Mutational analysis of a minibinder against an anti-sigma factor antagonist

The target was an anti-sigma factor antagonist from Streptosporangiaceae.

Target sequence: MTAAVELTPMSNGSDDRILVAALTGALDHSNADQLREDVRAALAPEQRELVLDLTALEFCDSTGLRTLLDVRELLSERGGAVSLVNLNARLSKMFRITGLIRGFEVTADLAEALGGARARIRSSSS

Starting binder sequence: PDEELIDAITREAYSLSRRILEPHERPAEEEALERAREALRAYMEVEGDDPPDEDLLALAMHIALNPDAEIPRTPEEFERFWDEN

Predicted structure:
Amino acid sequence: MTAAVELTPMSNGSDDRILVAALTGALDHSNADQLREDVRAALAPEQRELVLDLTALEFCDSTGLRTLLDVRELLSERGGAVSLVNLNARLSKMFRITGLIRGFEVTADLAEALGGARARIRSSSS
Amino acid sequence: PDEELIDAITREAYSLSRRILEPHERPAEEEALERAREALRAYMEVEGDDPPDEDLLALAMHIALNPDAEIPRTPEEFERFWDEN
Repeated sequence: MTAAVELTPMSNGSDDRILVAALTGALDHSNADQLREDVRAALAPEQRELVLDLTALEFCDSTGLRTLLDVRELLSERGGAVSLVNLNARLSKMFRITGLIRGFEVTADLAEALGGARARIRSSSS
Repeated sequence: PDEELIDAITREAYSLSRRILEPHERPAEEEALERAREALRAYMEVEGDDPPDEDLLALAMHIALNPDAEIPRTPEEFERFWDEN
């Protein structure tokens, strides 16, 4: 029923204050609440940076955009941010045109996103 | 043009756009909504009566976030808008 979008946490060799996860499928109104809850459940208490690998995200409508902003708020409440990685060409263009790129750390690859997240953590710890 | 659709899309676009902006960056709501409505009307006239809702939303958000952006008016201007943004 709700298998249209799936959040899959990924192992990383990085800071345990960063959650890395793949987002797969189509994000729309039928699964927005599920995604918000899945993110909340996946975040350990010490995790305040989220890196989402969007390689397998095929579709995202206006409800999907709103949902990503809701997820950003979850991380902002913890003093952190959301990085988006590997947007396909269509989604990347949509993010640029809509201005959503301003609300997220959008990077070309995972290493760049992890570097940024680590830098933000170091800044908040000092 | 379908004014109910235009109004719904522009309100959605502004709602999303203001979440991206810092409070001091936000344009006056009435002005942003009016510019976004104007852009949607122009686009629907160029494309006929039924562009995809996703295109309408993206255009409206762009205009709402960029108060100095020129509103495209002609088919060529819209083609360039989509190609360059």

All structures and binding effects described here were computed rather than measured.

Trial 1 introduced E79->R in binder helix 4, where the glutamate had no persistent target contact. Predicted affinity was about the same as that of the starting design, which remained the current lead. The arginine made no lasting contact either, which probably explains why charge reversal mattered little.

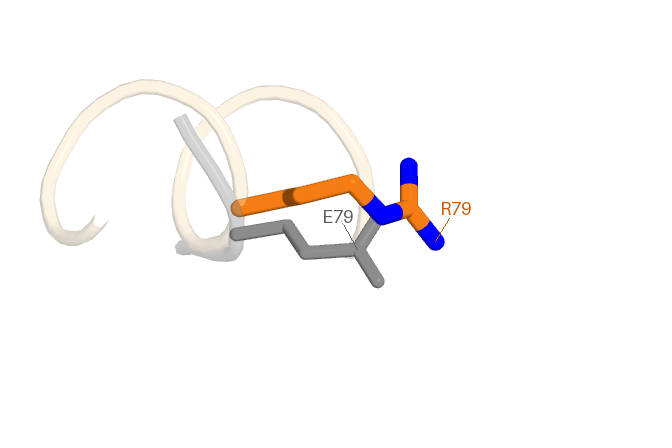
E79->R, with the old side chain in gray and the new in orange; target residues, blue in other close-ups, are too distant to appear. These views use one predicted model apiece and draw its polar contacts as dashes; the text counts only contacts that most of the models share.

Trial 2 made I20->K in helix 1, where isoleucine rested against target G99, L100 and R102. Predicted target engagement was greatly reduced. The variant could not be placed reliably, plausibly because a positive charge suited neither the nonpolar L100 nor the nearby R102.

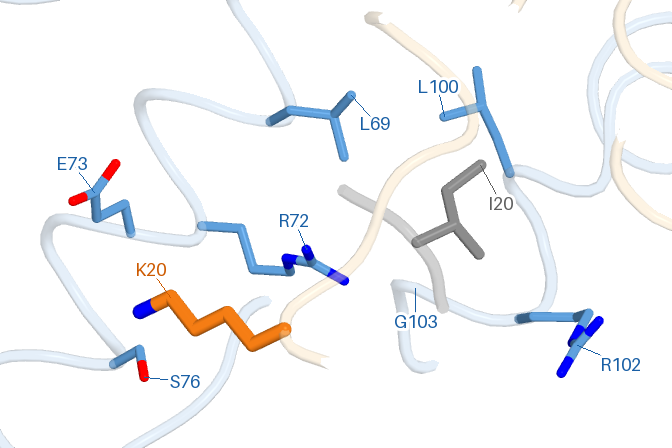
I20->K beside target L69, R72, L100 and R102.

Trial 3 tested L65->R in helix 3, where the binder's leucine touched target G99. For binding, the mutation was predicted to be beneficial, and the variant became the current lead. The arginine lay against target T98 and G99 and hydrogen-bonded to the backbone of I97 and T98. These bonds apparently outweighed its proximity to the positive target R102. Elsewhere, binder E54 reached target M94, while binder I20 lost contact with R102.

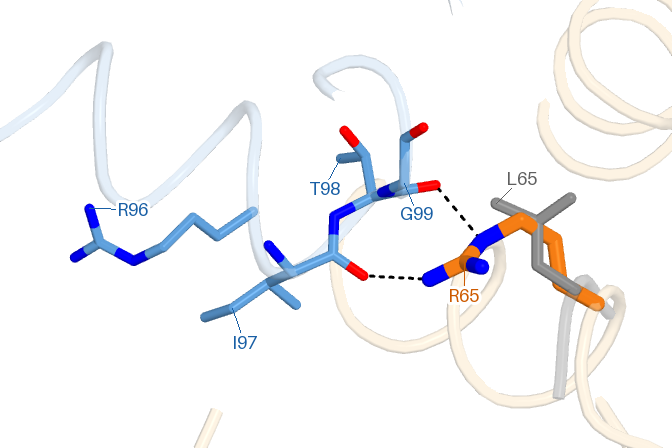
Binder L65->R beside target I97, T98 and G99.

Trial 4 combined I20->H, at the contact with target G99 and L100, with R65->T, at the new backbone bonds. The computed verdict was much weaker binding than the current lead. Histidine kept both contacts and bonded to the G99 backbone, but threonine made no stable contact. Loss of the arginine's bonds, added polarity at position 20, or both could have been responsible.

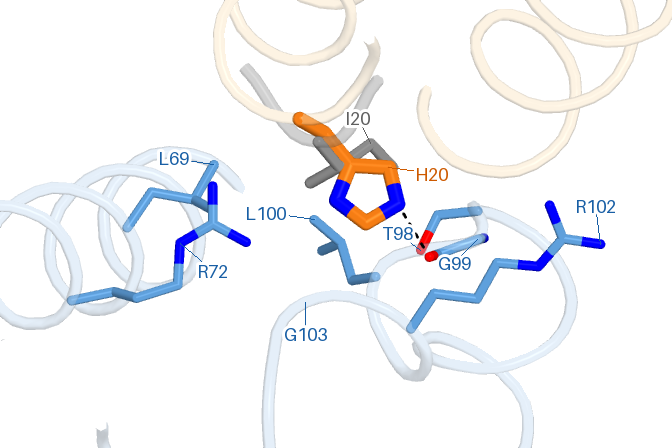
I20->H beside target G99 and L100.

Trial 5 paired A58->V and M61->Q in helix 3. The alanine had grazed target M94, I97 and T98, and the methionine had leaned on T98. The modelled interaction lost much of its strength, and no dependable bound arrangement emerged. Valine may have crowded a tight space, or glutamine may have been too polar to replace methionine.

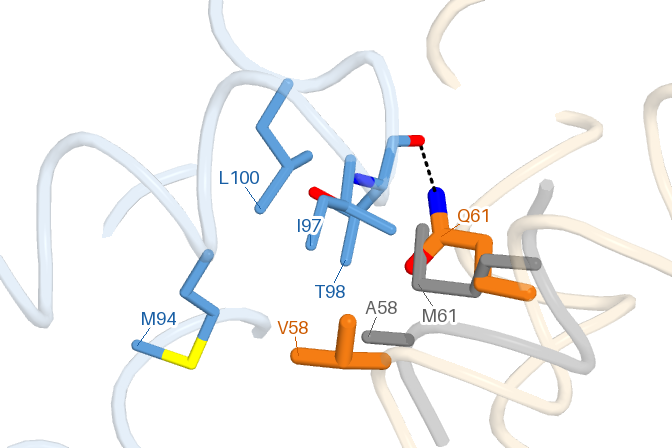
A58->V and M61->Q beside target M94, I97, T98 and L100.

Trial 6 made E54->K and R65->Y. The glutamate, in helix 3, had formed a salt bridge with target R90 and touched M94, while the arginine had held the backbone of target I97 and T98. Predicted affinity was lower than that of the current lead. Lysine put a positive charge near R90, and tyrosine traded the backbone bonds for packing and a hydrogen bond with target R102. Either change could have been costly.

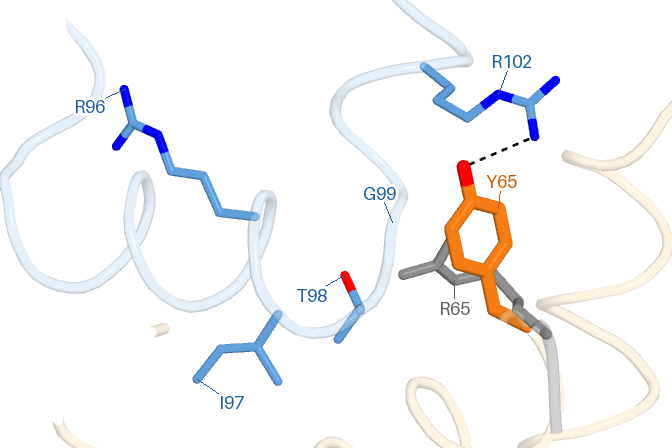
R65->Y beside target I97, T98, G99 and R102.

Trial 7 combined I20->Y, next to target G99 and L100, with H62->L in helix 3, where histidine had touched target I97 and bonded to its backbone. Computed engagement fell sharply. Tyrosine preserved the packing and bonded to the target T98 backbone, whereas leucine touched I97 without a hydrogen bond, and binder F81 lost its I97 contact. A looser hold on I97 or excess bulk at position 20 may have contributed.

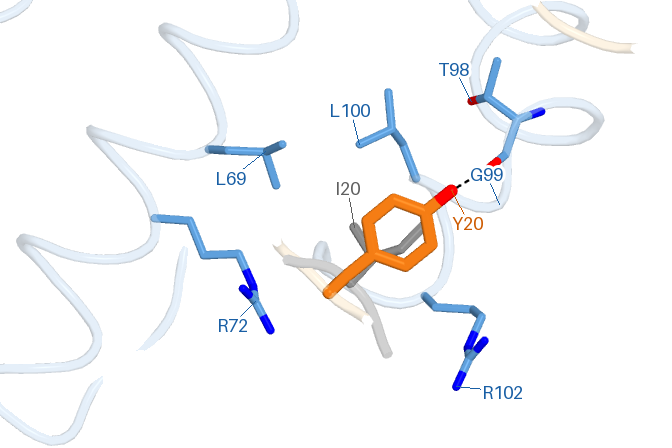
I20->Y beside target T98, G99 and L100.

Trial 8 tested R19->A in helix 1 with W82->Y in helix 4. The arginine had formed a salt bridge with target D70 and both packed against and hydrogen-bonded to L69; the tryptophan had contacted target I97. The pair was predicted to be strongly detrimental. Those contacts vanished, leaving the two positions only their backbone bonds to target R72 and K93. A new bond from binder S15 to target R66 seemingly could not compensate.

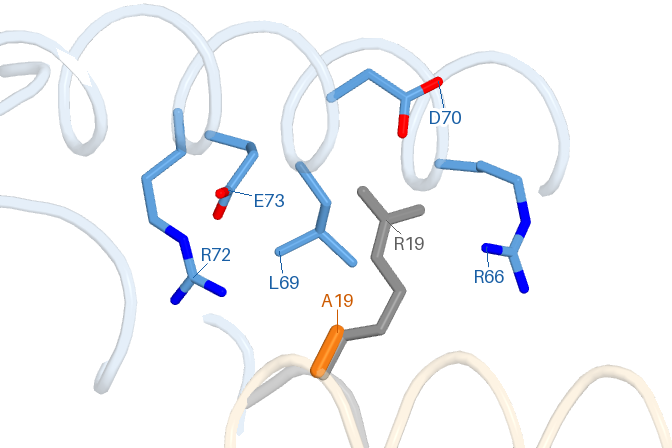
R19->A beside target L69, D70 and R72.

Trial 9 made R19->K, at the contact with target L69 and D70, and H62->Q, at the contact with target I97. The predicted verdict was reduced binding. Lysine kept the D70 salt bridge but lost L69 and sat near the positive target R66, while glutamine still touched I97. Both positions gave up a hydrogen bond to the target backbone, suggesting that charge and polarity alone were insufficient.

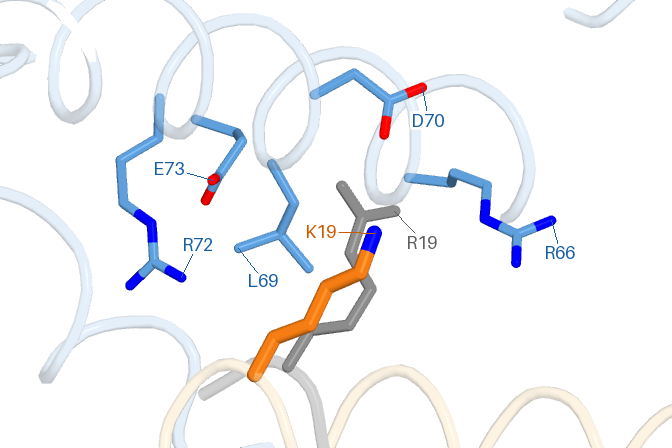
R19->K beside target R66, L69 and D70.

Trial 10 paired E12->L in helix 1 with E54->T. Binder E12 had bonded to target S62 and formed a salt bridge with R66, and binder E54 had engaged target R90 and M94. The modelled interaction gained strength, and this variant became the current lead. Leucine only brushed S62 and R66, while threonine packed against target D61 and hydrogen-bonded to R90. Binder D53 gained a bond to S62 despite approaching the acidic D61, and binder H62 lost its backbone bond to target I97. A closer fit around D61 and S62 may have offset the lost salt bridges, although neither mutation was tested alone.

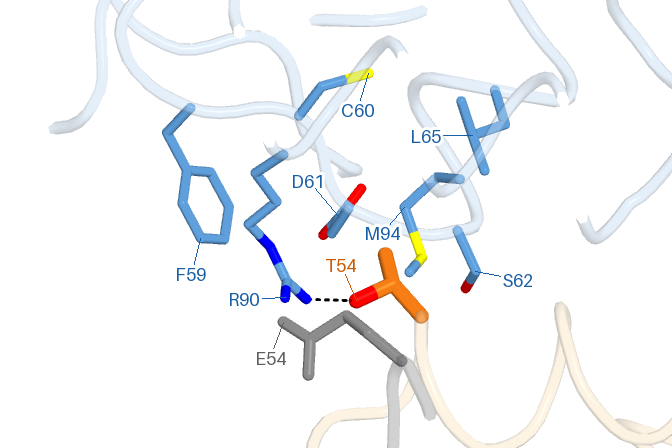
E54->T beside target D61, S62, R90 and M94.

Trial 11 combined the reversion T54->E, next to target D61 and R90, with R65->M, next to target I97 and T98. Predicted affinity was lower than that of the current lead. Glutamate restored the R90 salt bridge, but binder D53 lost its bond to target S62, and methionine touched only target G99. Methionine's side chain cannot donate hydrogen bonds to a backbone, which probably contributed.

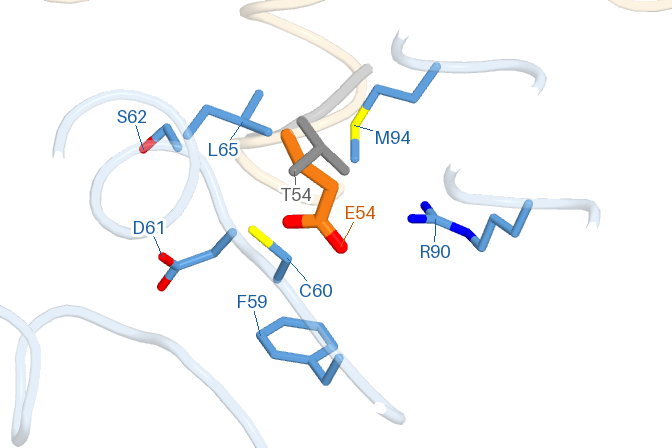
T54->E beside target D61, R90 and M94.

Trial 12 tested T54->V, at the same contact with target D61 and R90, with E77->G, at a helix 4 position lacking a regular target partner. Computed engagement was comparable, and the current lead was retained. Valine lost the R90 hydrogen bond but packed against target D61, L65 and M94, perhaps an even exchange.

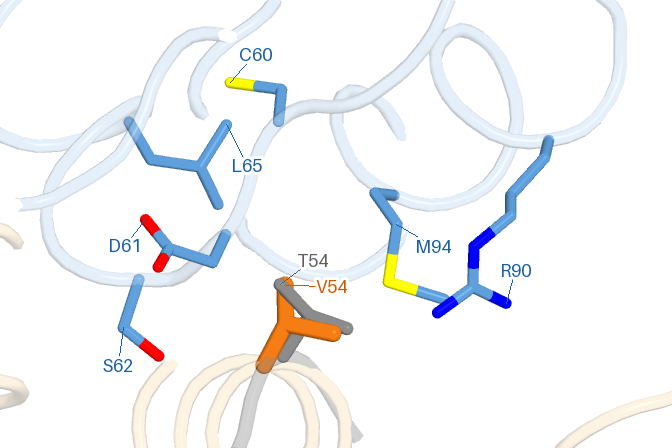
T54->V beside target D61, L65, R90 and M94.

Trial 13 made M61->N alone, where methionine now lay against target T98 and L100. The mutation was predicted to be highly detrimental to binding. No reliable placement was found, suggesting that a short, polar amide could not stand in for a long, nonpolar side chain.

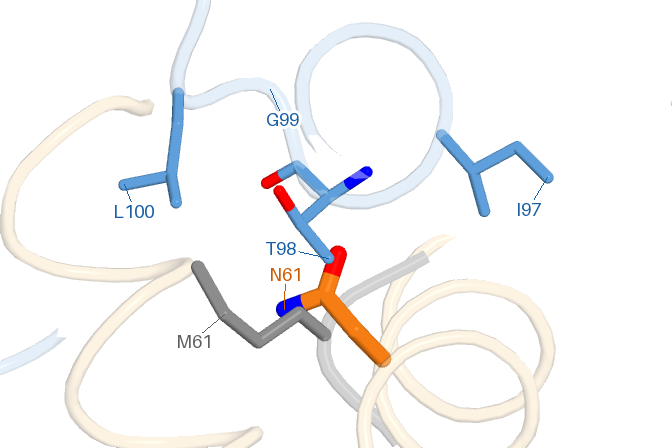
M61->N beside target T98 and L100.

Trial 14 combined L16->M in helix 1, where leucine had touched target R66 and L69, with E79->R, away from the target contacts. The computed verdict was improved binding, and both mutations entered the current lead. Methionine kept those partners and also reached target L65 and L100, while binder L57 gained contact with target L65. Because the arginine again had no partner and had been neutral in trial 1, the flexible methionine's wider nonpolar packing was the likely cause.

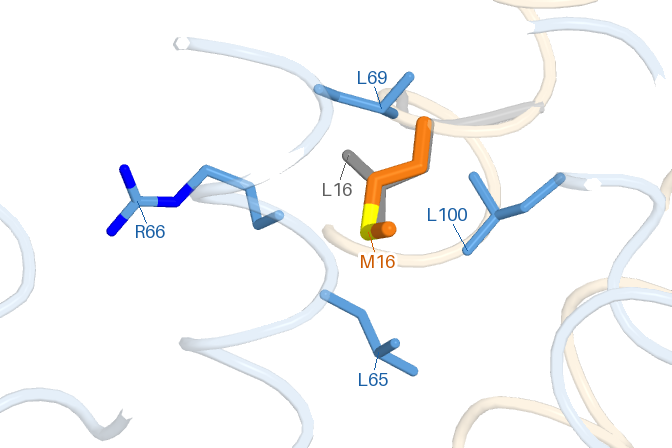
L16->M beside target L65, R66, L69 and L100.

Trial 15 paired D50->G, in a loop without persistent target contact, with H62->Y, where histidine by now only skimmed target I97. The modelled interaction kept roughly the strength of the current lead, and neither mutation was adopted. Tyrosine packed more fully against I97 and glycine made no contact, so the added packing seemed to count for little.

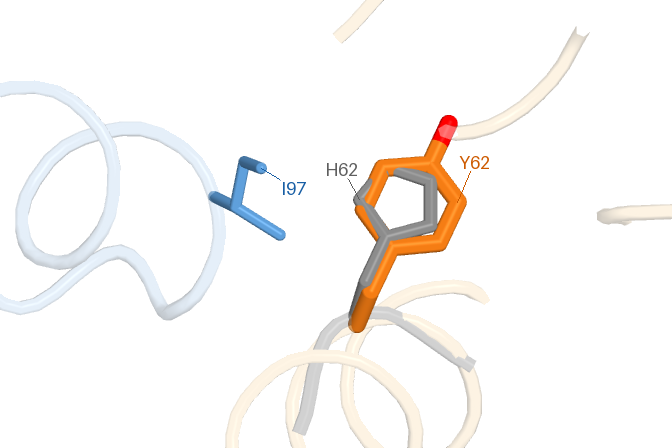
H62->Y beside target I97.

Trial 16 made I20->S and T54->N. The isoleucine had nestled against target L69, G99 and L100, and the threonine had engaged target D61 and R90. Predicted affinity was far lower, and the variant had no trustworthy bound model. Lost nonpolar packing at position 20 would fit the earlier substitutions there, though asparagine may also have played a part.

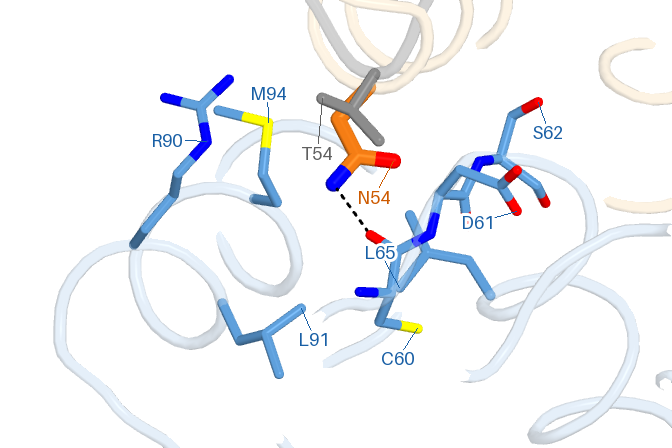
T54->N beside target D61, R90 and M94.

Trial 17 tested D7->E in helix 1, which had no stable target partner at that position, with E22->R, at a loop residue that grazed target R102. Computed engagement was comparable, leaving the current lead unchanged. Binder E7 remained out of contact, and binder R22 sat near the like-charged R102. The contacts did not explain why this carried no evident penalty.

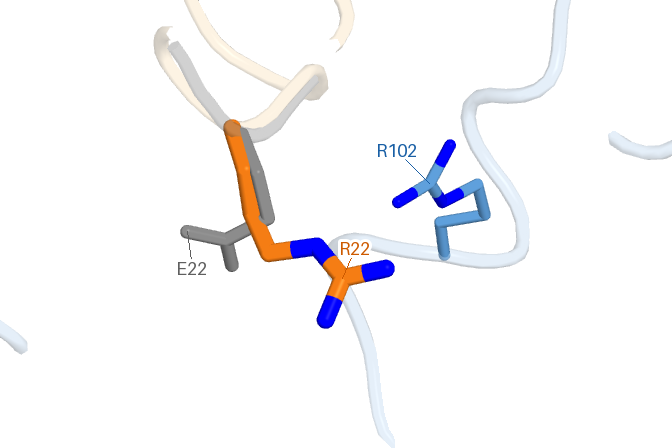
E22->R beside target R102.

The best design came from trial 14 and carried E12->L, L16->M, E54->T, L65->R and E79->R. It was predicted to bind far better than the starting design, with a confidently modelled interface.

Final binder sequence: PDEELIDAITRLAYSMSRRILEPHERPAEEEALERAREALRAYMEVEGDDPPDTDLLALAMHIARNPDAEIPRTPEEFRRFWDEN

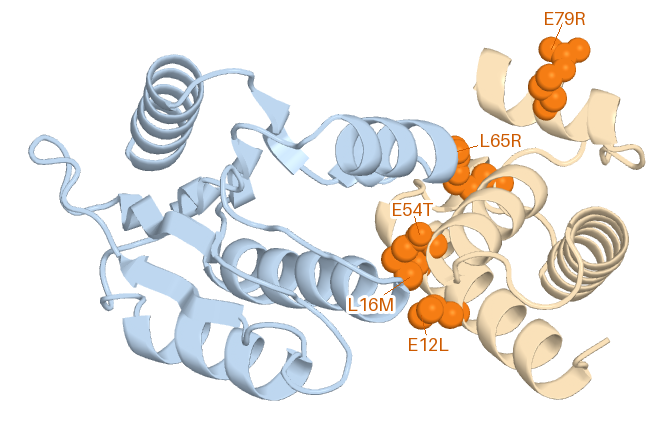
The final complex, with the target in pale blue, the binder in pale orange and side chains that differ from the start as orange spheres.

Overall, the predictions favored nonpolar binder side chains over target L65, L69 and I97 to L100: methionine at 16, isoleucine at 20 and methionine at 61, with A58, F81 and W82 around target I97. Alongside these, they favored arginine at binder 65 to bond to the backbone of target I97 and T98, and probably arginine at 19 to engage target L69 and D70. Leucine at 12 and threonine at 54 were favored as a pair, with valine also tolerated at 54, whereas binder positions 7, 22, 50, 77 and 79 appeared permissive. The predictions argued against lysine at 20 and asparagine at 61. On the weaker evidence of paired mutations, they also disfavored other polar or aromatic residues at 20, a positive charge at 54 facing target R90, and replacement of either interface arginine.